Student: Here is an antibody Fv designed against a DUF4911 domain-containing protein from Syntrophomonadaceae, with each chain numbered sequentially.

Target: MINITGEIYVKINPQNIDILTKFIEAYDNLGIVSTVDRSCGLVVIRGTVDTYPELMDILKNLPFEVEFQ

Starting design: VH: QVQLQQSGAELVKPGASVKLSCKASGYTSTSYIFHWVKQRPGQGLEWIGEILLFNGNTNYNQIFEGKATLTVDKSSTTAYLQLSSLTSEDSAVYYCARSPSNSNYMEYWGQGTSVTVSS VL: DIVMTQSPSSLTVTAGEKVTMTCKSSQSLLNKYTGLNQLTWYQQIPGQPPKLLIYWASTRASGVPDRFTGSGSGTDFTLTISSVQAEDLAVYYCQNTLLTTYTFGVGTKLELK

Co-folded model of the target and the binder:
Amino acid sequence: MINITGEIYVKINPQNIDILTKFIEAYDNLGIVSTVDRSCGLVVIRGTVDTYPELMDILKNLPFEVEFQ
Amino acid sequence: QVQLQQSGAELVKPGASVKLSCKASGYTSTSYIFHWVKQRPGQGLEWIGEILLFNGNTNYNQIFEGKATLTVDKSSTTAYLQLSSLTSEDSAVYYCARSPSNSNYMEYWGQGTSVTVSS
Amino acid sequence: DIVMTQSPSSLTVTAGEKVTMTCKSSQSLLNKYTGLNQLTWYQQIPGQPPKLLIYWASTRASGVPDRFTGSGSGTDFTLTISSVQAEDLAVYYCQNTLLTTYTFGVGTKLELK
């Protein structure tokens, strides 16, 4: 399985964007969260091929719903 | 209301292959995750694996690698389980289930598909 | 793989009694990011598919009666039925829902005297 860019696009409730950012960026070198469209909750998580599996594990284990794009 | 409708019972010979289907209807999302679970008569539950609808990525229980193949058809929201090289140990009820994208608990279950392998 | 150990293997009780069963995992099921324990309980009535009962160790699924209570953390979890009803006769399974492989326990069978 290859995700060469390491980018993951998700939609979440906008009020959870800051919480998501904390979960992702709490550990050094996993990835960076950028808001694409705050009004609809669209964000991109930018990691690497190496961090993609751990980023997906975090995203699949959140206390709020996530819509993968 | 979400419903998972599984394909009908299968009676097959040893060495053959079978492909089971699980169609999701009702409230649906491209983000949910399909799981398959095996239950032999009078036995407990064995997790076979999962497949993510939005990208087709799979994770398998190691004991089913080489036996089970999971696929999805995103346009019809249908998941498939293919079982190869059937033996009598594959005779079981096979359940599909769905977890939310953000947790792995199986919120909705299909009715199960009985597979009987007989010589 | 995480080993899930359920006890007892079966229980025989009188309607109205309190029932307690346990589930132990070989590794912690605490999600260090969220603080939630990702242990799930299912109920399987004979002849039916399993049904979600409790997730995140203690959260009741929609439509699950208040008599069902999940508790515990880390590696040790408990399911309690405060006053058993006839419709509660089933096998109860716990499952690791944090770490792949998502292993089930072997189940605890609840029977009525």

How does it sit?

Tutor: It covers a target helix ending at K60 and the loop that follows. VH meets K60 and runs along the loop to F68, while VL meets the target's F23, Y27, N61 and P63. Nothing here has been made or assayed, so structures and binding effects are all predictions.

Student: VL W56, in CDR-L2, rests on the target's P63. What does W56L do?

Tutor: The mutant is predicted to bind worse and has no reliable pose. The broad indole may cover proline better than leucine can in this setting.

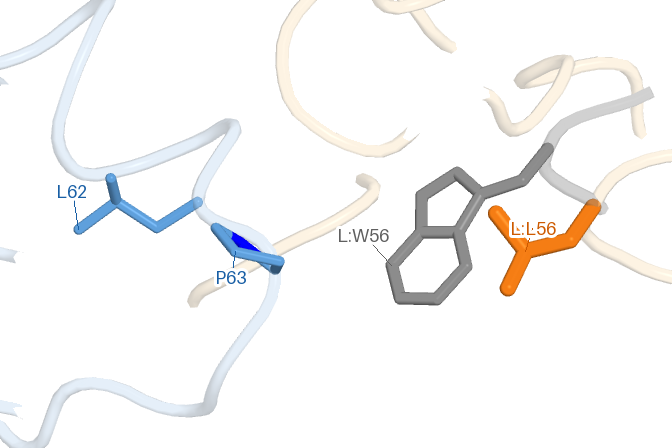
VL W56L near the target's L62 and P63, with the old side chain gray, the new one orange and the target blue. Throughout, dashed lines are the polar contacts of just the one model drawn; the text counts only contacts that most of the models share.

Student: VL N31, in CDR-L1, hydrogen-bonds to the backbone of target N61. What about N31R?

Tutor: The modelled interaction gets much weaker, and the pose becomes uncertain. Arginine is probably too long to keep that close bond.

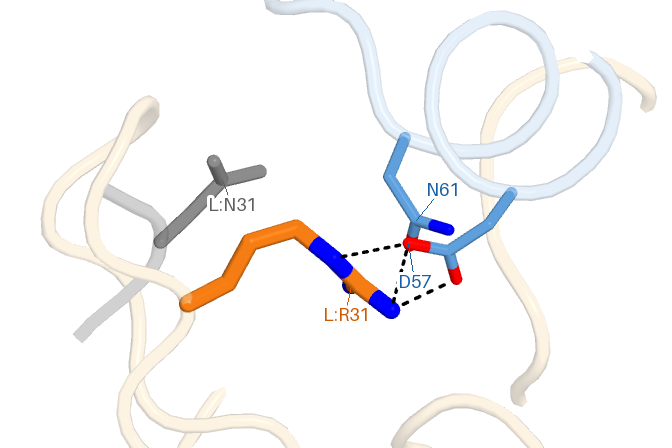
VL N31R beside the target's D57 and N61.

Student: VH S31, in CDR-H1, touches the target's E67 and hydrogen-bonds to its F68 backbone. How does S31A fare?

Tutor: It is strongly disfavored by the calculation, with no dependable pose. Alanine removes only the hydroxyl, suggesting that the hydrogen bond matters.

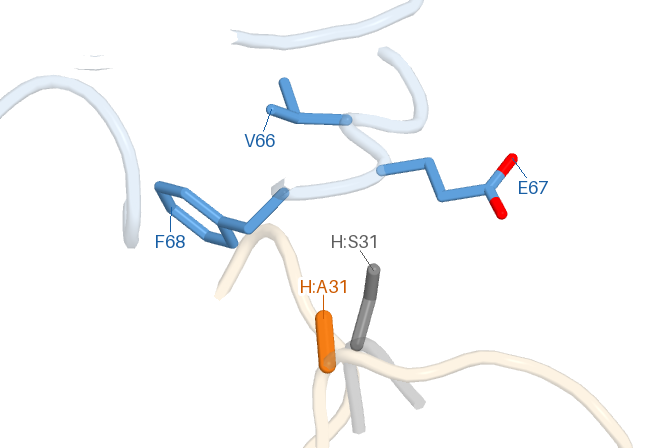
VH S31A beside the target's V66, E67 and F68.

Student: And S31I, at the same spot against E67 and F68?

Tutor: It is predicted to bind far worse, again without a clear placement. Greasy bulk apparently cannot replace the hydroxyl.

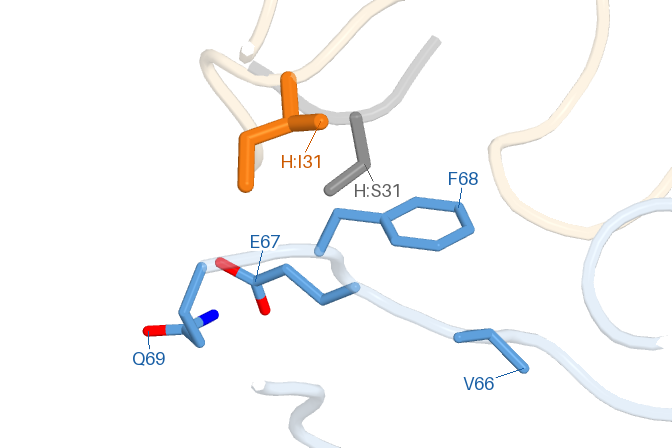
VH S31I with target residues V66 through Q69.

Student: VL Y102, in CDR-L3, only grazes the target's K60. What happens with Y102E?

Tutor: The modelled interaction weakens. Glutamate could in principle pair with lysine, but no trustworthy pose emerges, and the faint original contact doesn't explain the loss.

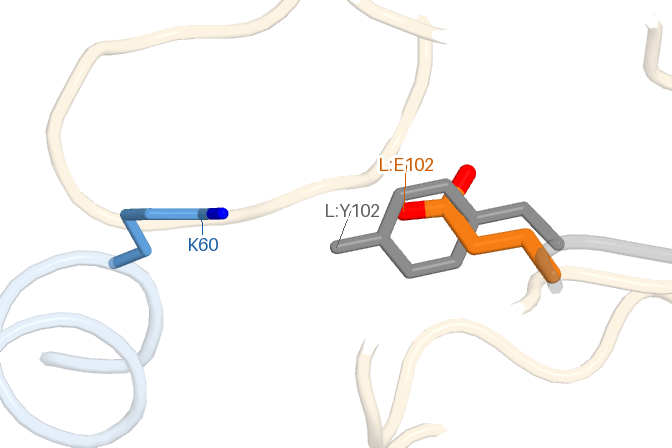
VL Y102E near the target's K60.

Student: VH F54, in CDR-H2, lies against the target's M56 and F68. What about F54I?

Tutor: The calculation disfavors it and leaves the pose unresolved. Branched isoleucine may fit that hydrophobic patch less well than a flat ring.

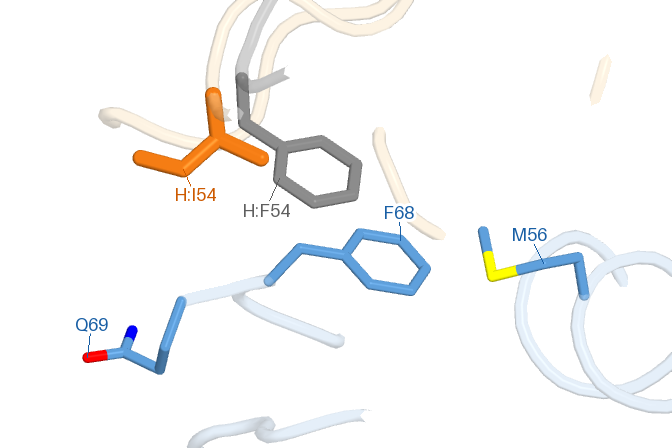
VH F54I with the target's M56, F68 and Q69.

Student: VH E50, also in CDR-H2, forms a salt bridge with the target's K60. What does E50W do?

Tutor: It is predicted to bind much worse, with no credible pose. Tryptophan removes the lysine's charge partner and may crowd it too.

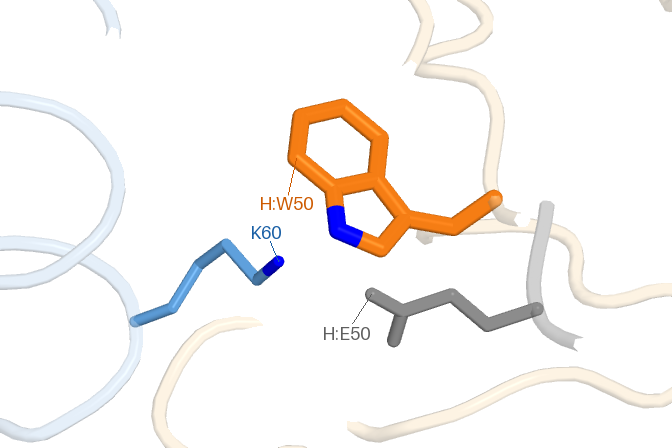
VH E50W beside the target's K60.

Student: VL L36, in CDR-L1, leans on the target's P63. And L36I?

Tutor: Predicted binding is about the same. Isoleucine keeps the P63 contact, so either shape seems adequate. The starting design remains the incumbent, our best so far.

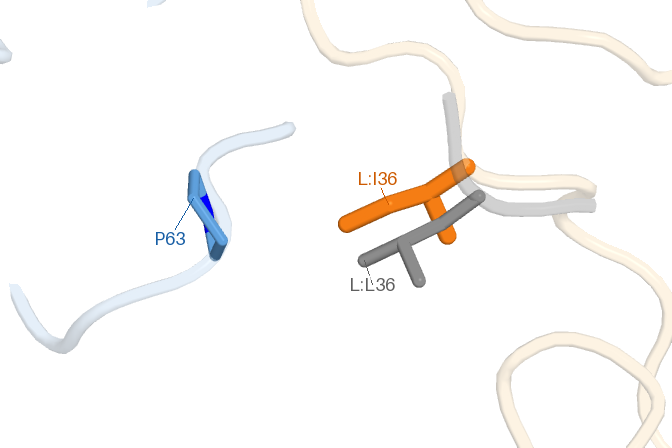
VL L36I beside the target's P63.

Student: VH N102, in CDR-H3, hydrogen-bonds to the backbone of target L62 and F64, and nestles against them and E65. What about N102D?

Tutor: The modelled interaction gets far weaker, and no pose is convincing. Aspartate cannot donate side-chain hydrogen bonds to backbone carbonyls, and its charge may repel E65.

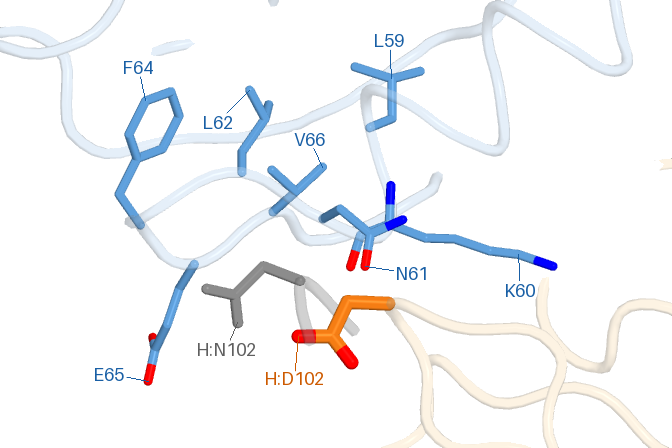
VH N102D with target residues L59 through L62 and F64 through V66.

Student: VH I33, in CDR-H1, presses on the target's K60. How does I33Q fare?

Tutor: It is predicted to bind better and becomes the incumbent. Glutamine keeps the contact, and VH L52 now touches K60 too. A polar neighbor may suit the charged lysine, though no new hydrogen bond appears.

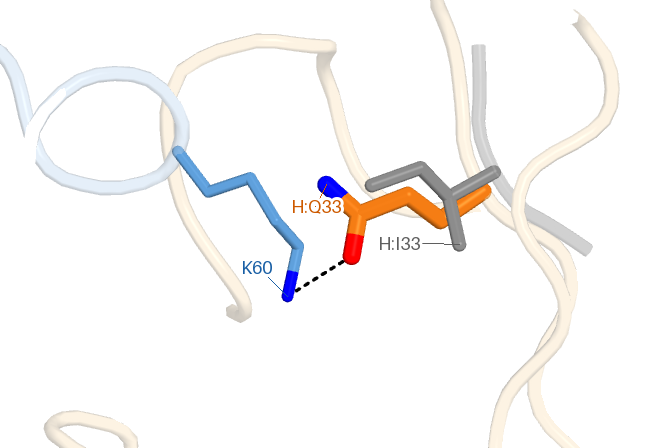
VH I33Q beside the target's K60.

Student: VH S103, in CDR-H3, shares a backbone-to-backbone hydrogen bond with the target's K60. What does S103N do?

Tutor: The modelled interaction is essentially unchanged, so the incumbent stays. The bond survives, presumably because it needs no particular side chain. VL K32 and Y33 gain polar contacts with target D28, without evident benefit.

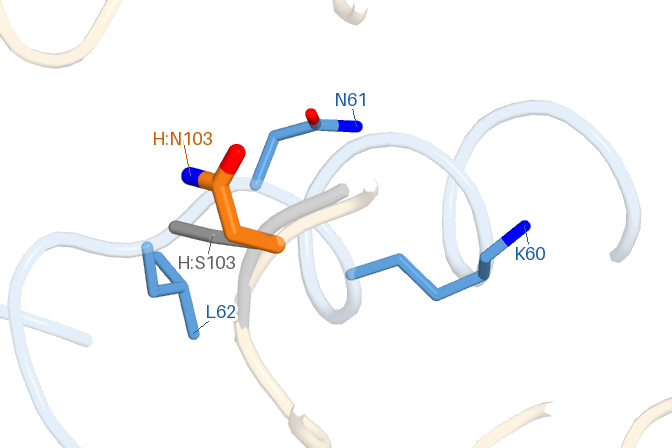
VH S103N with the target's K60, N61 and L62.

Student: VH S101, in the same loop, hydrogen-bonds to the target's V66 backbone and touches its F68. And S101D?

Tutor: It is disfavored by the calculation. The bond shifts to the F68 backbone and VH N102 gains V66, but VH L52 loses K60. An acid may sit poorly near the target's E65 and E67.

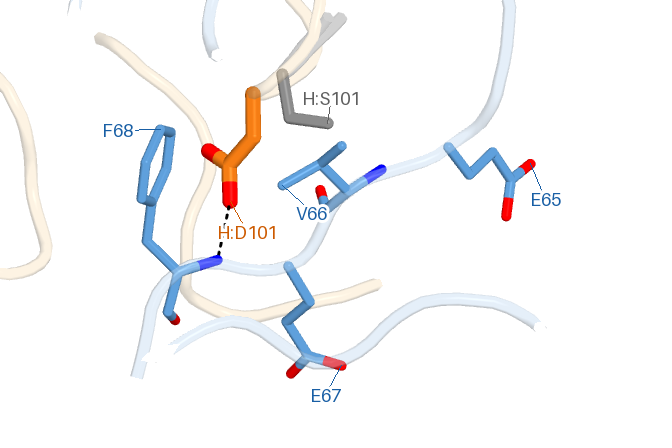
VH S101D with target residues E65 through F68.

Student: Back at VH F54, against the target's M56 and F68, what about F54M?

Tutor: It is predicted to bind far worse than the incumbent, with no reliable pose. Both replacements are hydrophobic, so the aromatic ring itself probably matters.

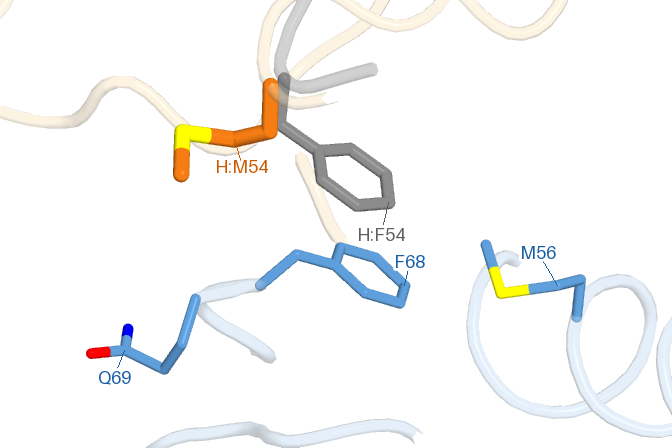
VH F54M with the target's M56, F68 and Q69.

Student: VL Y33, in CDR-L1, touches the target's Y27 and I58 and hydrogen-bonds to its E54. What happens with Y33N?

Tutor: The modelled interaction gets stronger, making this the incumbent. Asparagine gives up E54, but touches F23 and hydrogen-bonds to Y27. A compact amide may let the loop settle closer there.

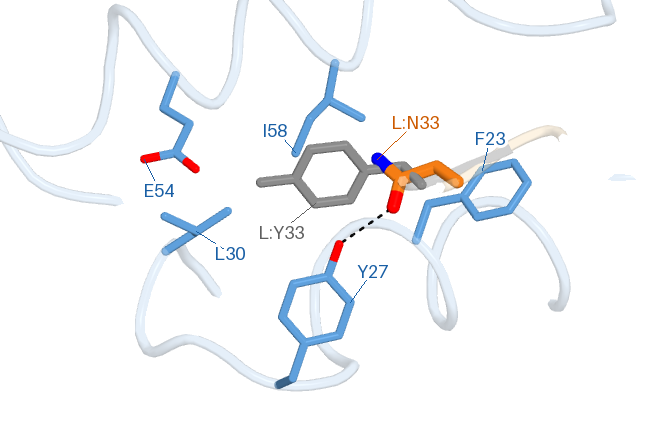
VL Y33N with the target's F23, Y27, L30, E54 and I58.

Student: VH Y105, in CDR-H3, makes no consistent contact with the target. What does Y105R do?

Tutor: The calculation favors it, and it is carried forward. Arginine makes no lasting contact either, but others shift. VH S101 meets F68, VH N104 meets K60, and VL N31 hydrogen-bonds to D57. Meanwhile VH L52 leaves K60, VH N102 stops resting on L62, and VH N104 loses its N61 bond. The effect seems indirect, perhaps through loop shape or attraction to this acidic surface.

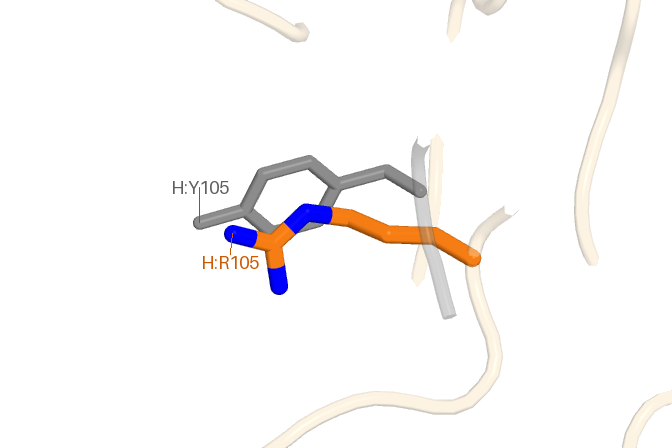
VH Y105R, with no target residue near enough to draw.

Student: VL N33 now hydrogen-bonds to the target's F23 backbone and touches its Y27 and I58. What about the reversion, N33Y?

Tutor: It is predicted to bind worse, so asparagine stays. Tyrosine keeps only Y27. The VH contacts largely revert to their earlier pattern, and VH N102 loses its backbone-to-backbone bond with L62. Again the small amide seems the better fit.

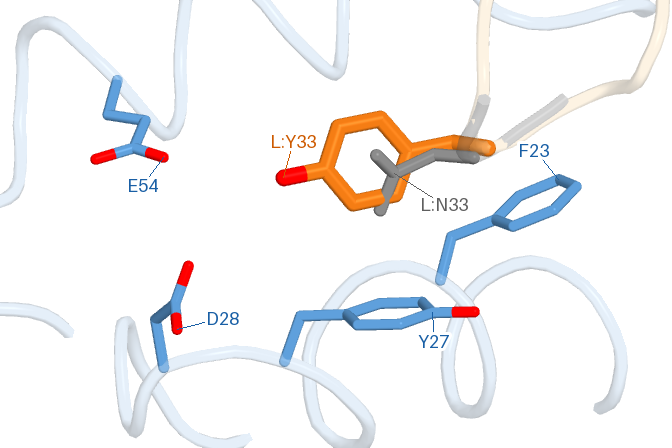
VL N33Y with the target's F23, Y27, D28 and E54, the old binder overlaid on the new pose.

Student: In the incumbent, VL W56 hydrogen-bonds to the target's N61 and lies against N61, L62 and P63. How does W56L fare here?

Tutor: This time it is predicted to bind better and takes over as incumbent. Leucine keeps N61 and P63. VL L36 gains P63, the VL T97 backbone bonds to N61, and VH N102 gains V66. VH S101 leaves F68, and VH N102 and S103 lose their backbone bonds to L62 and K60. The intervening mutations may have shifted the fit so that a smaller residue suits it, but none can be singled out.

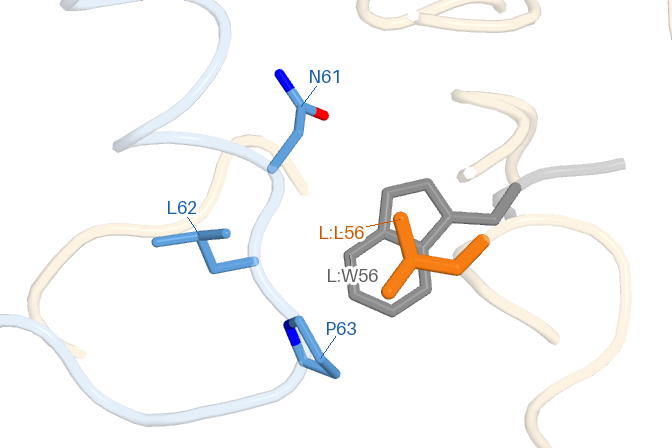
VL W56L with the target's N61, L62 and P63.

Student: VH S103 now just brushes the target's K60. What about S103N?

Tutor: The calculation shows no real preference, and serine stays. Asparagine also just brushes K60, so this side chain probably contributes little.

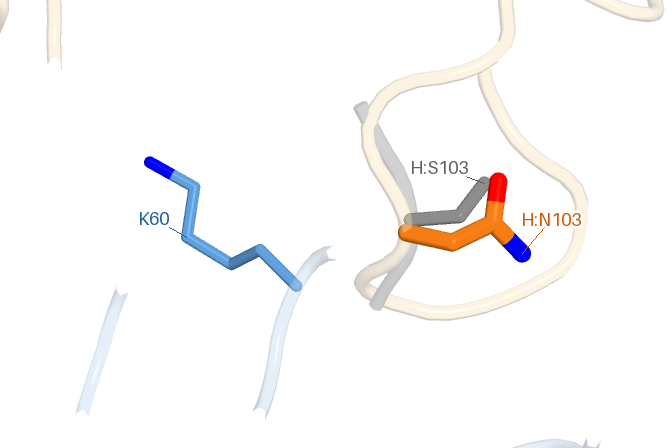
VH S103N near the target's K60.

Student: Which design comes out best overall?

Tutor: The one with VH I33Q and Y105R plus VL Y33N and W56L. It is predicted to bind far better than the start, with a confidently modelled interface.

Final design: VH: QVQLQQSGAELVKPGASVKLSCKASGYTSTSYQFHWVKQRPGQGLEWIGEILLFNGNTNYNQIFEGKATLTVDKSSTTAYLQLSSLTSEDSAVYYCARSPSNSNRMEYWGQGTSVTVSS VL: DIVMTQSPSSLTVTAGEKVTMTCKSSQSLLNKNTGLNQLTWYQQIPGQPPKLLIYLASTRASGVPDRFTGSGSGTDFTLTISSVQAEDLAVYYCQNTLLTTYTFGVGTKLELK

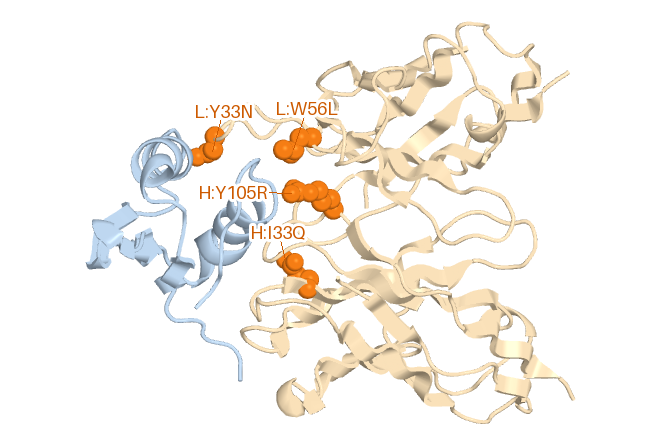
The final complex, with the target pale blue, the binder pale orange and the changed side chains as orange spheres.

Student: So what does this target want from a binder?

Tutor: Around its K60, the predictions favor an acid at VH 50 and glutamine over isoleucine at VH 33. Along the following loop, they favor small neutral hydrogen-bonding residues: VH S31, S101 and N102. Its M56 and F68 patch appears to want an aromatic ring at VH 54.

On the VL side, they favor a compact amide at position 33 against the target's F23 and Y27, and hydrophobic cover for its P63 from positions 36 and 56. The best size at VL 56 depends on the surrounding design. Arginine at VH 105 is favored without steady contact, while VH 103 tolerates serine or asparagine.

The predictions argue against acids at VH 101, VH 102 or VL 102, arginine at VL 31, and giving up the VH S31 hydroxyl, the VH F54 ring or the salt bridge from VH E50 to K60.